The target was a CpXC domain-containing protein from an Anaerolineae bacterium.

Target sequence: MGGCRLCALWGAWPVPVVEAGTGLGNICPYPGERVMGISLSEPAEIYCSRGHSFVASLWRIVDAEERPDLRALILLGRLNVVRCPYCGAEEQVAVPFLYHDAAHQAVLLALPPGRLGEGEIRALADRLVEALLSAIPPQKRRPYLYNVQLAGSMAGLAGEIRSWGGLPLAGPA

Starting nanobody, numbered sequentially along the chain: QVQLQESGGGLVQAGGSLRLSCAASGSIFSINSMGWYRQAPGKQREFVAISYGAATEIAGSVKGRFTISRDNAKNTVYLQMNSLEPEDTAVYYCNVNDPLGDYWGQGTQVTVSA

Predicted structure:
Amino acid sequence: MGGCRLCALWGAWPVPVVEAGTGLGNICPYPGERVMGISLSEPAEIYCSRGHSFVASLWRIVDAEERPDLRALILLGRLNVVRCPYCGAEEQVAVPFLYHDAAHQAVLLALPPGRLGEGEIRALADRLVEALLSAIPPQKRRPYLYNVQLAGSMAGLAGEIRSWGGLPLAGPA
Amino acid sequence: QVQLQESGGGLVQAGGSLRLSCAASGSIFSINSMGWYRQAPGKQREFVAISYGAATEIAGSVKGRFTISRDNAKNTVYLQMNSLEPEDTAVYYCNVNDPLGDYWGQGTQVTVSA
């Protein structure tokens, strides 16, 4: 096993050490991997600020129970930050994604900055919800999965998560 | 590049304790989170514990028995496992997430005999 990030990193790093005897340095096939079952990433071609191109995996569905580390990245405003393997530049790649939290019976859609029309938002939500549902057996699909809430930005999503009493706030202490 | 070295696994009787360690080296100052996952035979890998910033999170199935701590000076994360049960038998993997990606250790076997 290994996350899609590990496979991408192996593809960008010295190959001969990784390839010998380990199955191509353990190349993970793209695409779109549900490493944990529900959470979903997909490959994307990224151009860094210095013009290098590379492939990175971007999270499109984050399940809070499976990947509390990805929930933590959302709270820090750092989900889908990628790093160019050629020059080290960091970029946050703004893509729509769903946050699924069964404990709070919530499905929230986070959107990139900018202005999407209502029809575009609905189409994105429908497509991502369909992908989410495909990972949940029909007998376990509860009504909240069909009621996608719009969180707006990643900051808005983080605020909503914090409003549920999730992670402790850093105290003034 | 982040390189991970895990230690502390082994065989223990039910009710016993083990402490796992994972030391990260390389480009350490970019680490977003460090944590532990486990994979029992025939099962999917599952979350156990994570440390990020000053906060921690523990999976409900092991809350009260397992604790996670981090030594920032050594860039090392620890998993203290108490009151071990046969169901805790698994390969335990260290995970580090940073802007380059997810890094995973090779795993350390924990076996809890009845």

All structures and effects on binding described here were computational predictions, not measurements.

Relative to the starting nanobody, D98N made the predicted interaction with the target much stronger. Neither Asp98 nor Asn98, in CDR3, held a lasting contact with the target, so local contacts did not explain the gain. The pose shifted, however: the binder's Pro99 now also lay against target Val81 and Val82, and its Asp102 reached target Trp59. Removing a negative charge may have let the loop settle differently. This mutant became the parent, the best design so far, on which further substitutions were made.

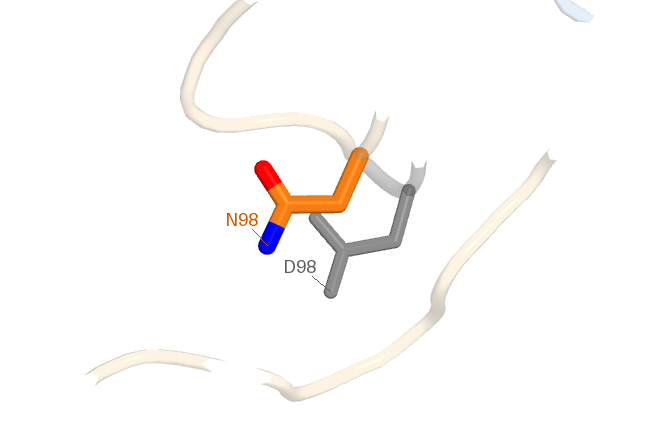
D98N, with the old side chain in gray and the new one in orange; target residues, blue in these close-ups, are too distant to appear here. Only one of the repeated predictions is pictured each time, with dashes for its possible hydrogen bonds; a bond that most other predictions lack is treated as absent in the text.

The binder was next changed by G53F in CDR2, and what followed was a large impairment of predicted binding. Gly53 had made no consistent contact with the target, yet with phenylalanine there the nanobody could not be placed reliably. Glycine permits backbone angles that other residues resist and takes up almost no room, so the ring may have distorted the loop or crowded the interface. The substitution was dropped.

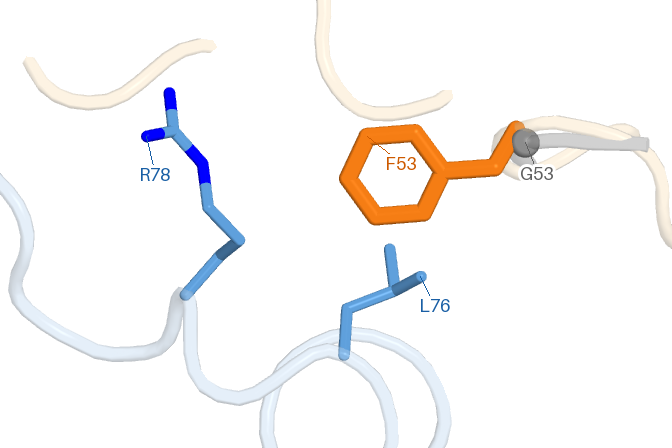
G53F overlaid on the parent's pose, with target Leu76 and Arg78.

As far as predicted binding went, F29Q together with I50R was highly detrimental. In the parent, Phe29 of CDR1 rested against target Arg83, and Ile50 of CDR2 against target Asp69. The mutant had no dependable binding mode. Glutamine gave up an aromatic face of the kind that suits an arginine, and although Arg50 might in principle have paired with Asp69, it was much longer than the isoleucine it replaced. Either change could have been responsible, and neither was kept.

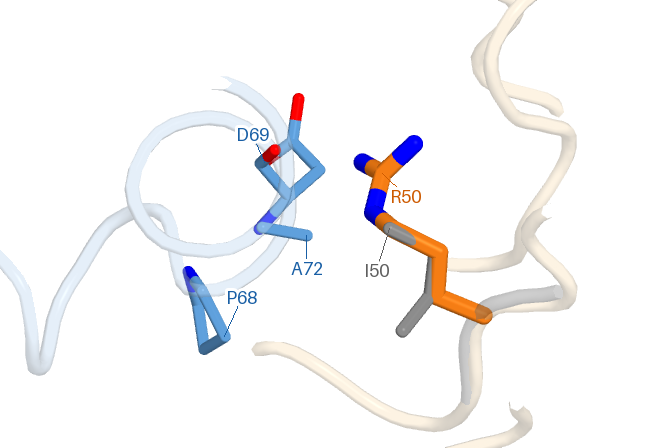
I50R overlaid on the parent's pose, with target Pro68, Asp69 and Ala72.

P99L, within CDR3, strongly disfavored binding in the model. Pro99 had nestled against target Val81, Val82, Arg83 and Glu90, and formed a main-chain hydrogen bond with Arg83, which lies in a strand. With leucine, the position of the binder became uncertain. Since leucine is also nonpolar, the loss suggested that proline's compact shape, or the restraint its ring puts on the backbone, mattered more than hydrophobicity. Pro99 stayed.

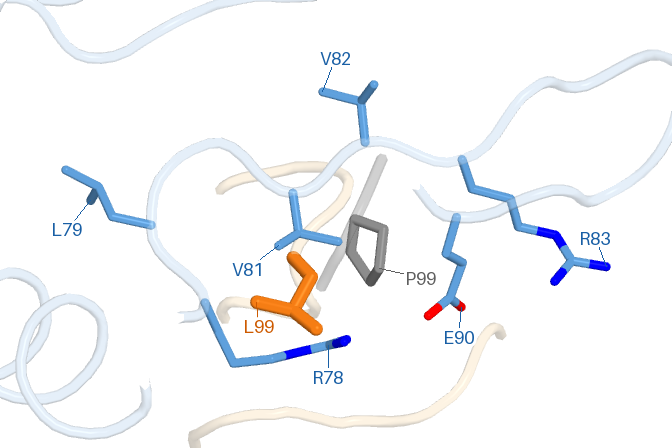
P99L overlaid on the parent's pose, with target Arg78, Leu79, Val81, Val82, Arg83 and Glu90.

When E57D was applied, the modelled association with the target weakened sharply. Glu57, in CDR2, had formed a salt bridge with target Arg71, and the aspartate mutant yielded no trustworthy complex. The charge was the same but the side chain was one methylene shorter, so reach was probably what this position needed. The parent kept its glutamate.

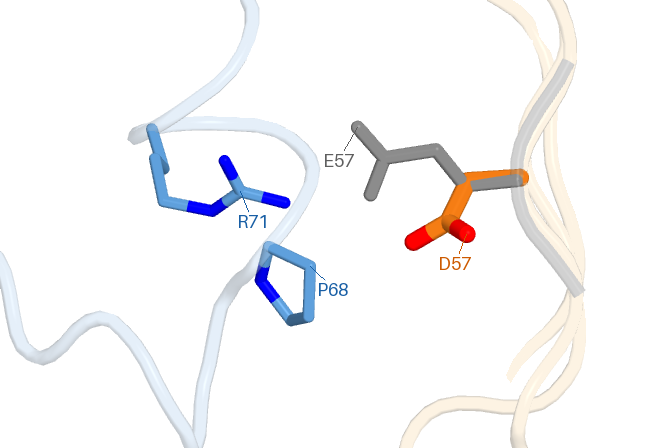
E57D overlaid on the parent's pose, with target Pro68 and Arg71.

Following P99K and D102Y, both in CDR3, the binder was expected to hold the target far less tightly. Asp102 had lain against target Trp59 and formed a salt bridge with target Arg67, despite sitting near the like charge of target Asp69. Tyrosine could not supply that ion pair, while Lys99 put a flexible, positive side chain where proline had met target Arg83. No convincing arrangement emerged, and the pair was discarded without showing which change cost more.

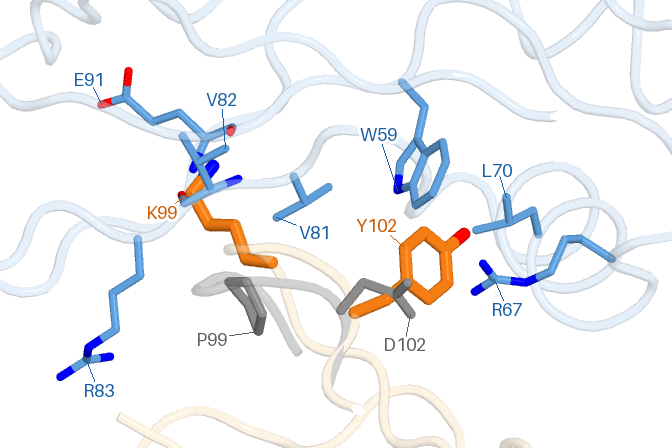
P99K and D102Y overlaid on the parent's pose, with target Trp59, Arg67, Leu70, Val81, Val82, Arg83 and Glu91.

Compared with the parent, P99N made the computed interaction much weaker. Proline's close fit along the target's Val81 to Arg83 segment gave way to an ill-defined complex. Asparagine is small and polar where leucine is larger and nonpolar, and the similar result with each pointed to what both lacked, the proline ring. It was not retained.

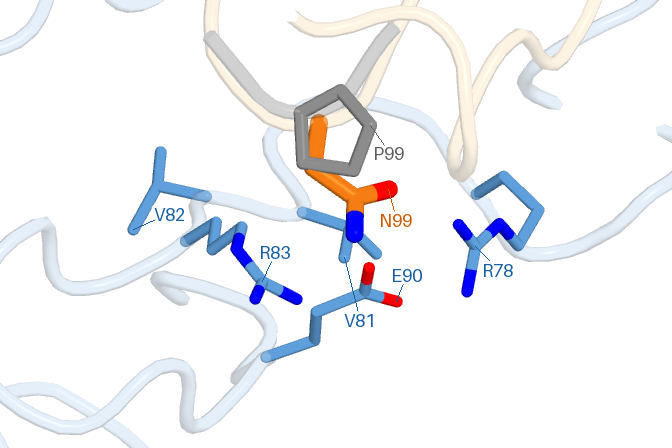
P99N overlaid on the parent's pose, with target Arg78, Val81, Val82, Arg83 and Glu90.

CDR1 was then altered by N32S and S33G, with a severe loss of predicted binding. Asn32 had sat against target Leu73 and Arg78 and hydrogen-bonded to the arginine, whereas Ser33 only grazed target Asp69 and Leu73. The mutant could not be docked with any certainty. Serine may have been too short to stand in for Asn32, and glycine may have loosened the end of the loop, but their effects could not be separated. Both were dropped.

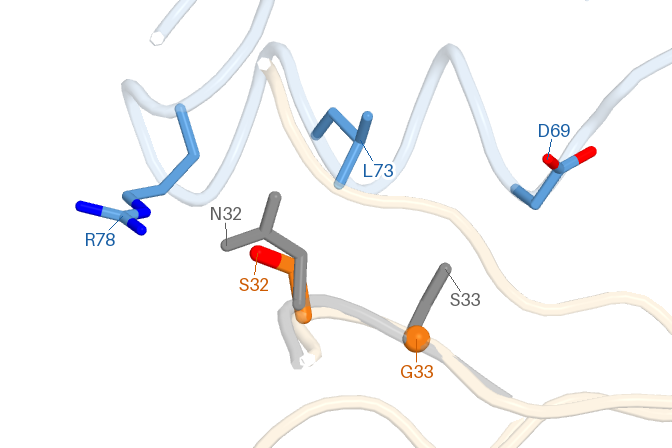
N32S and S33G overlaid on the parent's pose, with target Asp69, Leu73 and Arg78.

For modelled binding, the CDR1 pair S30I and S33D was very unfavorable. Ser30 had made a hydrogen bond to target Glu90, which an isoleucine side chain cannot do, and Asp33 brought a negative charge to a position bordering target Asp69. A lost bond and a new repulsion were both plausible reasons why no clear binding mode was found. The parent kept both serines.

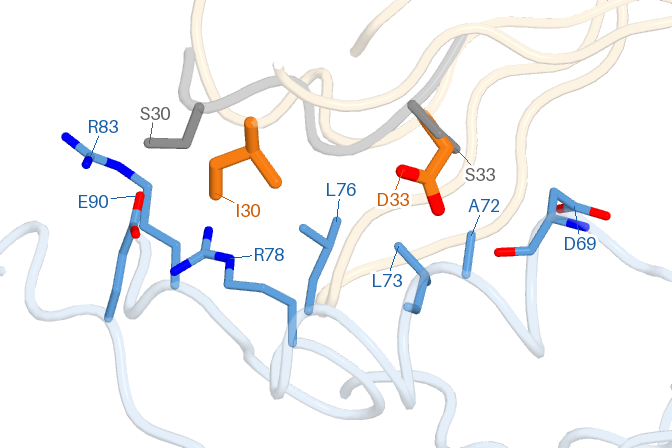
S30I and S33D overlaid on the parent's pose, with target Asp69, Ala72, Leu73, Leu76, Arg78, Arg83 and Glu90.

E57Y in CDR2, combined with N97V in CDR3, weighed heavily against predicted binding. Tyrosine removed the charge with which Glu57 had engaged target Arg71, and valine replaced an asparagine that had leaned on target Leu73. The resulting complex was too uncertain to interpret. Given the earlier result with aspartate, losing Glu57 could have been enough, so this mutant said little about nonpolar residues at position 97. It was set aside.

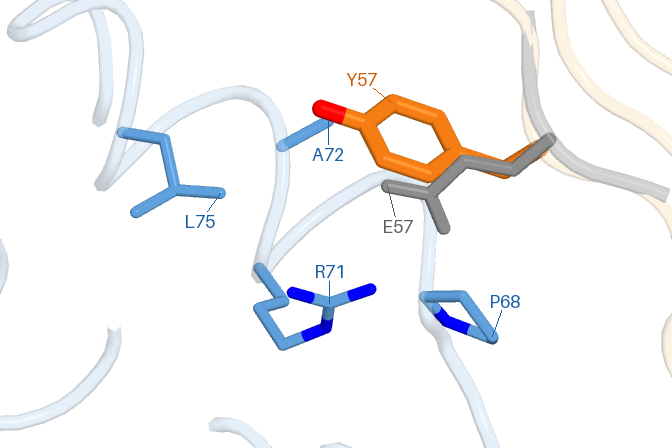
E57Y overlaid on the parent's pose, with target Pro68, Arg71, Ala72 and Leu75.

With A55I and D102N applied, the computed hold on the target weakened greatly. Ala55, in CDR2, had no persistent contact to lose. Asn102 kept roughly the shape of aspartate but lacked the charge for the salt bridge to target Arg67. That was the more obvious reason for the binder's uncertain placement, though an effect of Ile55 on its own loop could not be excluded. Neither went forward.

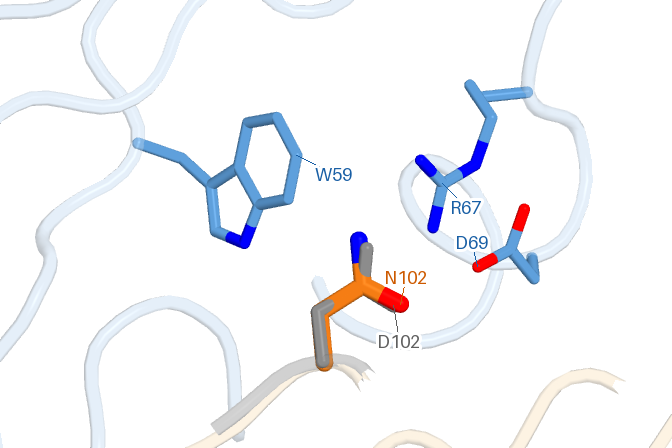
D102N overlaid on the parent's pose, with target Trp59, Arg67 and Asp69.

After I31L and N32Y in CDR1, the nanobody was predicted to bind much less tightly. Ile31 had not engaged the target in any sustained way, while Tyr32 put a large ring where a small amide had fitted against target Leu73 and bonded to target Arg78. No reliable complex formed in the model. The tyrosine seemed the likelier cause, but it was not tested alone, and both substitutions were discarded.

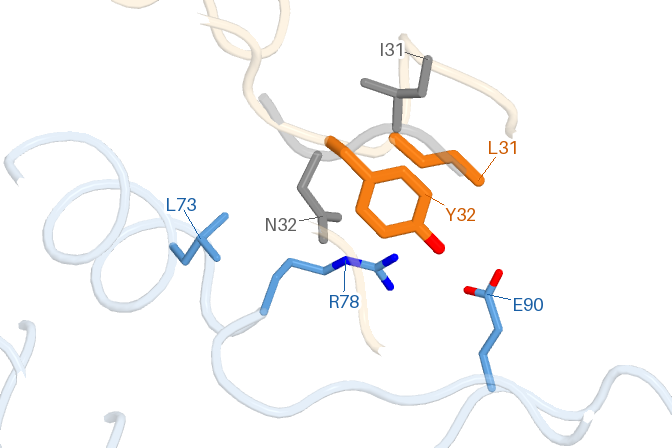
N32Y and I31L overlaid on the parent's pose, with target Leu73, Arg78 and Glu90.

Relative to the parent, N32H alone left the predicted interaction far weaker. Histidine can also form hydrogen bonds, yet the contacts of Asn32 with target Leu73 and Arg78 were not replaced by any well-defined alternative. Taken with the serine and tyrosine mutants, this suggested that the size and geometry of the amide mattered in this parent. Asn32 remained.

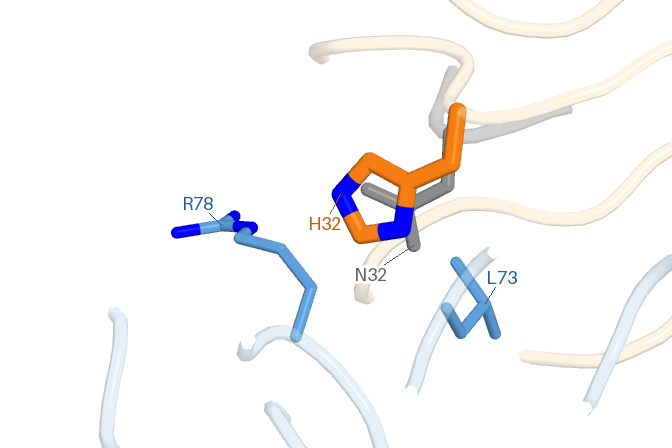
N32H, with target Leu73 and Arg78.

The binder was changed by F29W in CDR1 and N97L in CDR3, and what followed was a clear enhancement of predicted binding. Trp29 preserved the phenylalanine's contact with target Arg83 and extended to target Pro85, as might be expected of a broader aromatic ring. Where Asn97 had rested on target Leu73, Leu97 lightly brushed target Trp59, Arg67, Asp69, Leu70 and Leu73, and may have suited that partly nonpolar patch better. Neither substitution could be credited separately, and both were carried into the new parent.

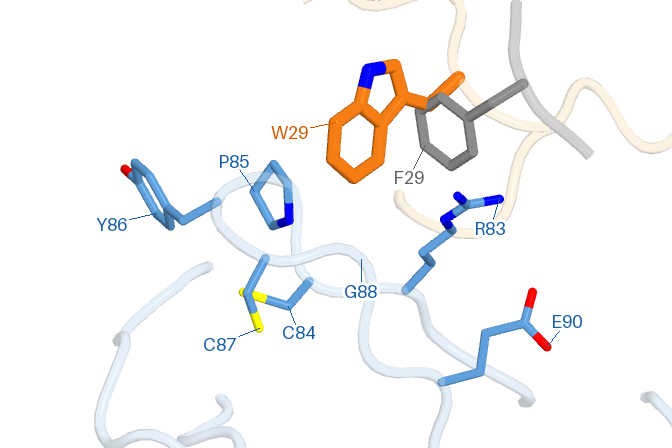
F29W, with target Arg83, Cys84, Pro85, Tyr86, Cys87, Gly88 and Glu90.

As far as computed binding went, D102Y on this new parent was strongly detrimental. Asp102 had still been lying against target Trp59 and pairing with target Arg67, and with tyrosine the binder had no well-defined position. Here the substitution stood alone, showing that an aromatic ring was no replacement for the carboxylate. Together with the mutant containing Asn102, it pointed to a need for negative charge. Asp102 was kept.

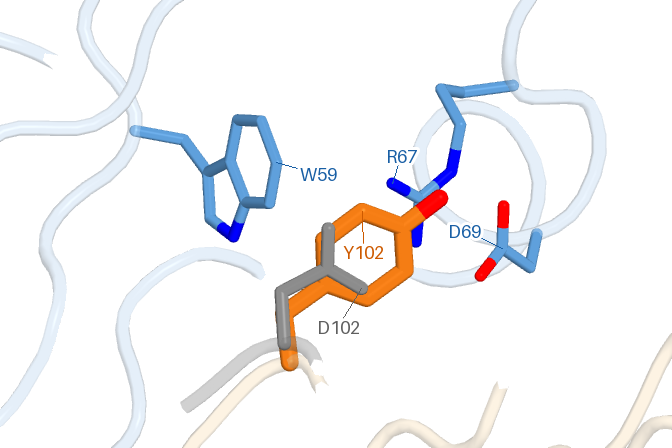
D102Y overlaid on the parent's pose, with target Trp59, Arg67 and Asp69.

P99V with L100I, at adjacent CDR3 positions, markedly disfavored predicted binding. Val99 kept proline's contacts with target Val82 and Arg83, and even made a main-chain hydrogen bond to Arg83 that the current parent lacked. Ile100 kept leucine's contact with target Phe54 and its main-chain hydrogen bond to target Ser57, but lost touch with target Pro85. These modest differences hardly explained so large a drop. Two β-branched residues in a row, without the proline ring, may have suited the loop poorly. The pair was dropped.

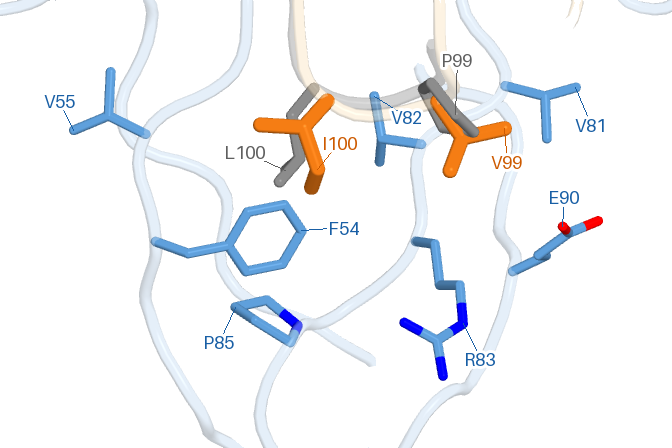
L100I and P99V, with target Phe54, Val55, Val81, Val82, Arg83, Pro85 and Glu90.

When L97W was applied, the expected binding weakened drastically. Leu97 had made only glancing contacts with target Trp59, Arg67, Asp69, Leu70 and Leu73, but the larger residue did not turn these into a snug fit, and the binding mode became unreliable. The space probably had room for a leucine and not for a rigid indole. Leu97 stayed.

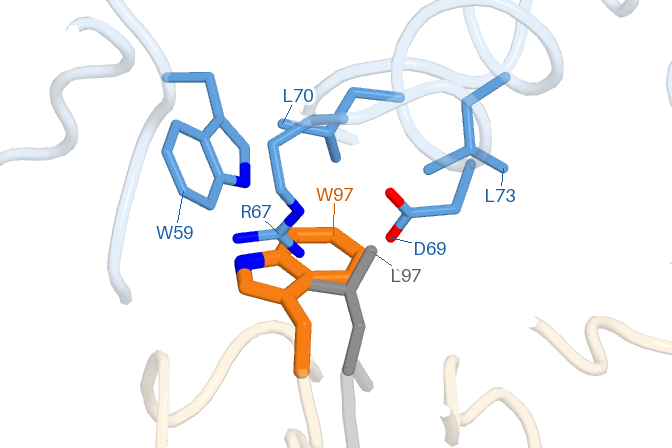
L97W, with target Trp59, Arg67, Asp69, Leu70 and Leu73.

Following S33R in CDR1 and P99Y in CDR3, the binder was predicted to grip the target far less tightly. In this parent, Ser33 sat against target Asp69 and hydrogen-bonded to it, while Pro99 lay on target Val82 and Arg83. Both small residues gave way to bulky ones, and no credible complex resulted. Arginine's charge complemented Asp69, but any benefit was presumably outweighed by its size or by the loss of the proline. Neither substitution was kept.

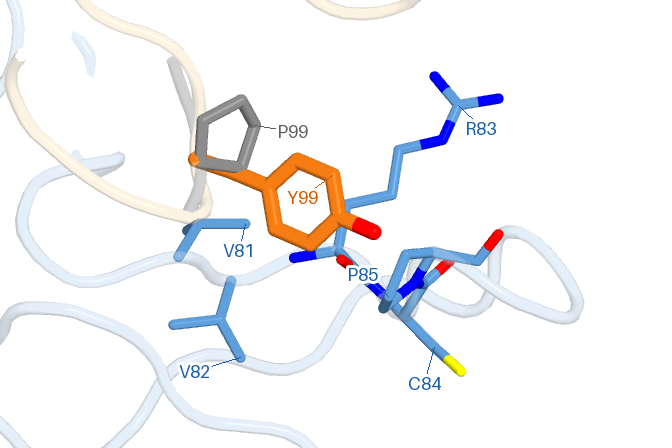
P99Y overlaid on the parent's pose, with target Val81, Val82, Arg83, Cys84 and Pro85.

The best design overall carried F29W, N97L and D98N. It was predicted to bind far better than the starting nanobody, and its interface was modelled with confidence.

Final sequence: QVQLQESGGGLVQAGGSLRLSCAASGSIWSINSMGWYRQAPGKQREFVAISYGAATEIAGSVKGRFTISRDNAKNTVYLQMNSLEPEDTAVYYCNVLNPLGDYWGQGTQVTVSA

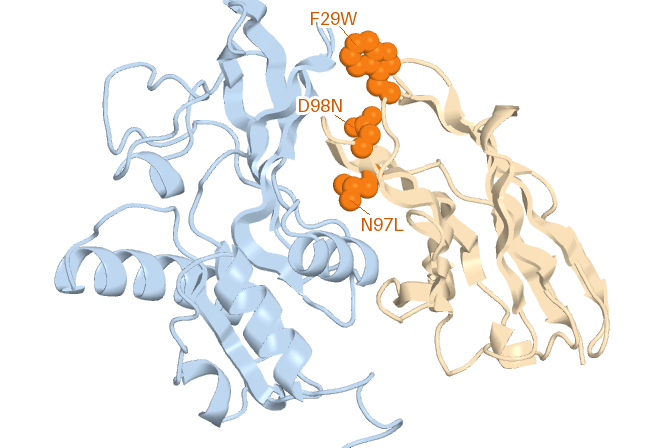
The whole final complex, with the target in pale blue, the binder in pale orange and the side chains that differ from the start as orange spheres.

The predictions favored a binder that met the target's strands with a closely fitted CDR3: proline at 99 against target Val82 and Arg83, and leucine at 100 against target Phe54 and Pro85, with its main chain bonded to target Ser57. They also favored aspartate at 102, pairing with target Arg67 beside Trp59, and neutral asparagine over aspartate at 98. A broad aromatic at 29, covering target Arg83 and Pro85, and a medium-sized aliphatic residue at 97 were favored as a pair.

Along the target's helical stretch, the preferred design placed Ser33 and Ile50 against target Asp69, Tyr52 against target Ala72, and Phe47 and Glu57 against target Pro68. The binder's framework residues Tyr37, Arg45 and Trp104 covered target Met36, the latter two also reaching Val35, although none of them was varied. Glu57 and Asn32 each resisted even a conservative substitution, but that was in the earlier parent, and their bonds to target Arg71 and Arg78 did not feature in the final interface.

Above all, the predictions argued against replacing Pro99, giving up the charge at 102, shortening Glu57, or forcing a large ring into position 53 or 97. Keeping a residue's charge or hydrophobicity was often not enough, and this target appeared to want side chains of the right length and shape as well.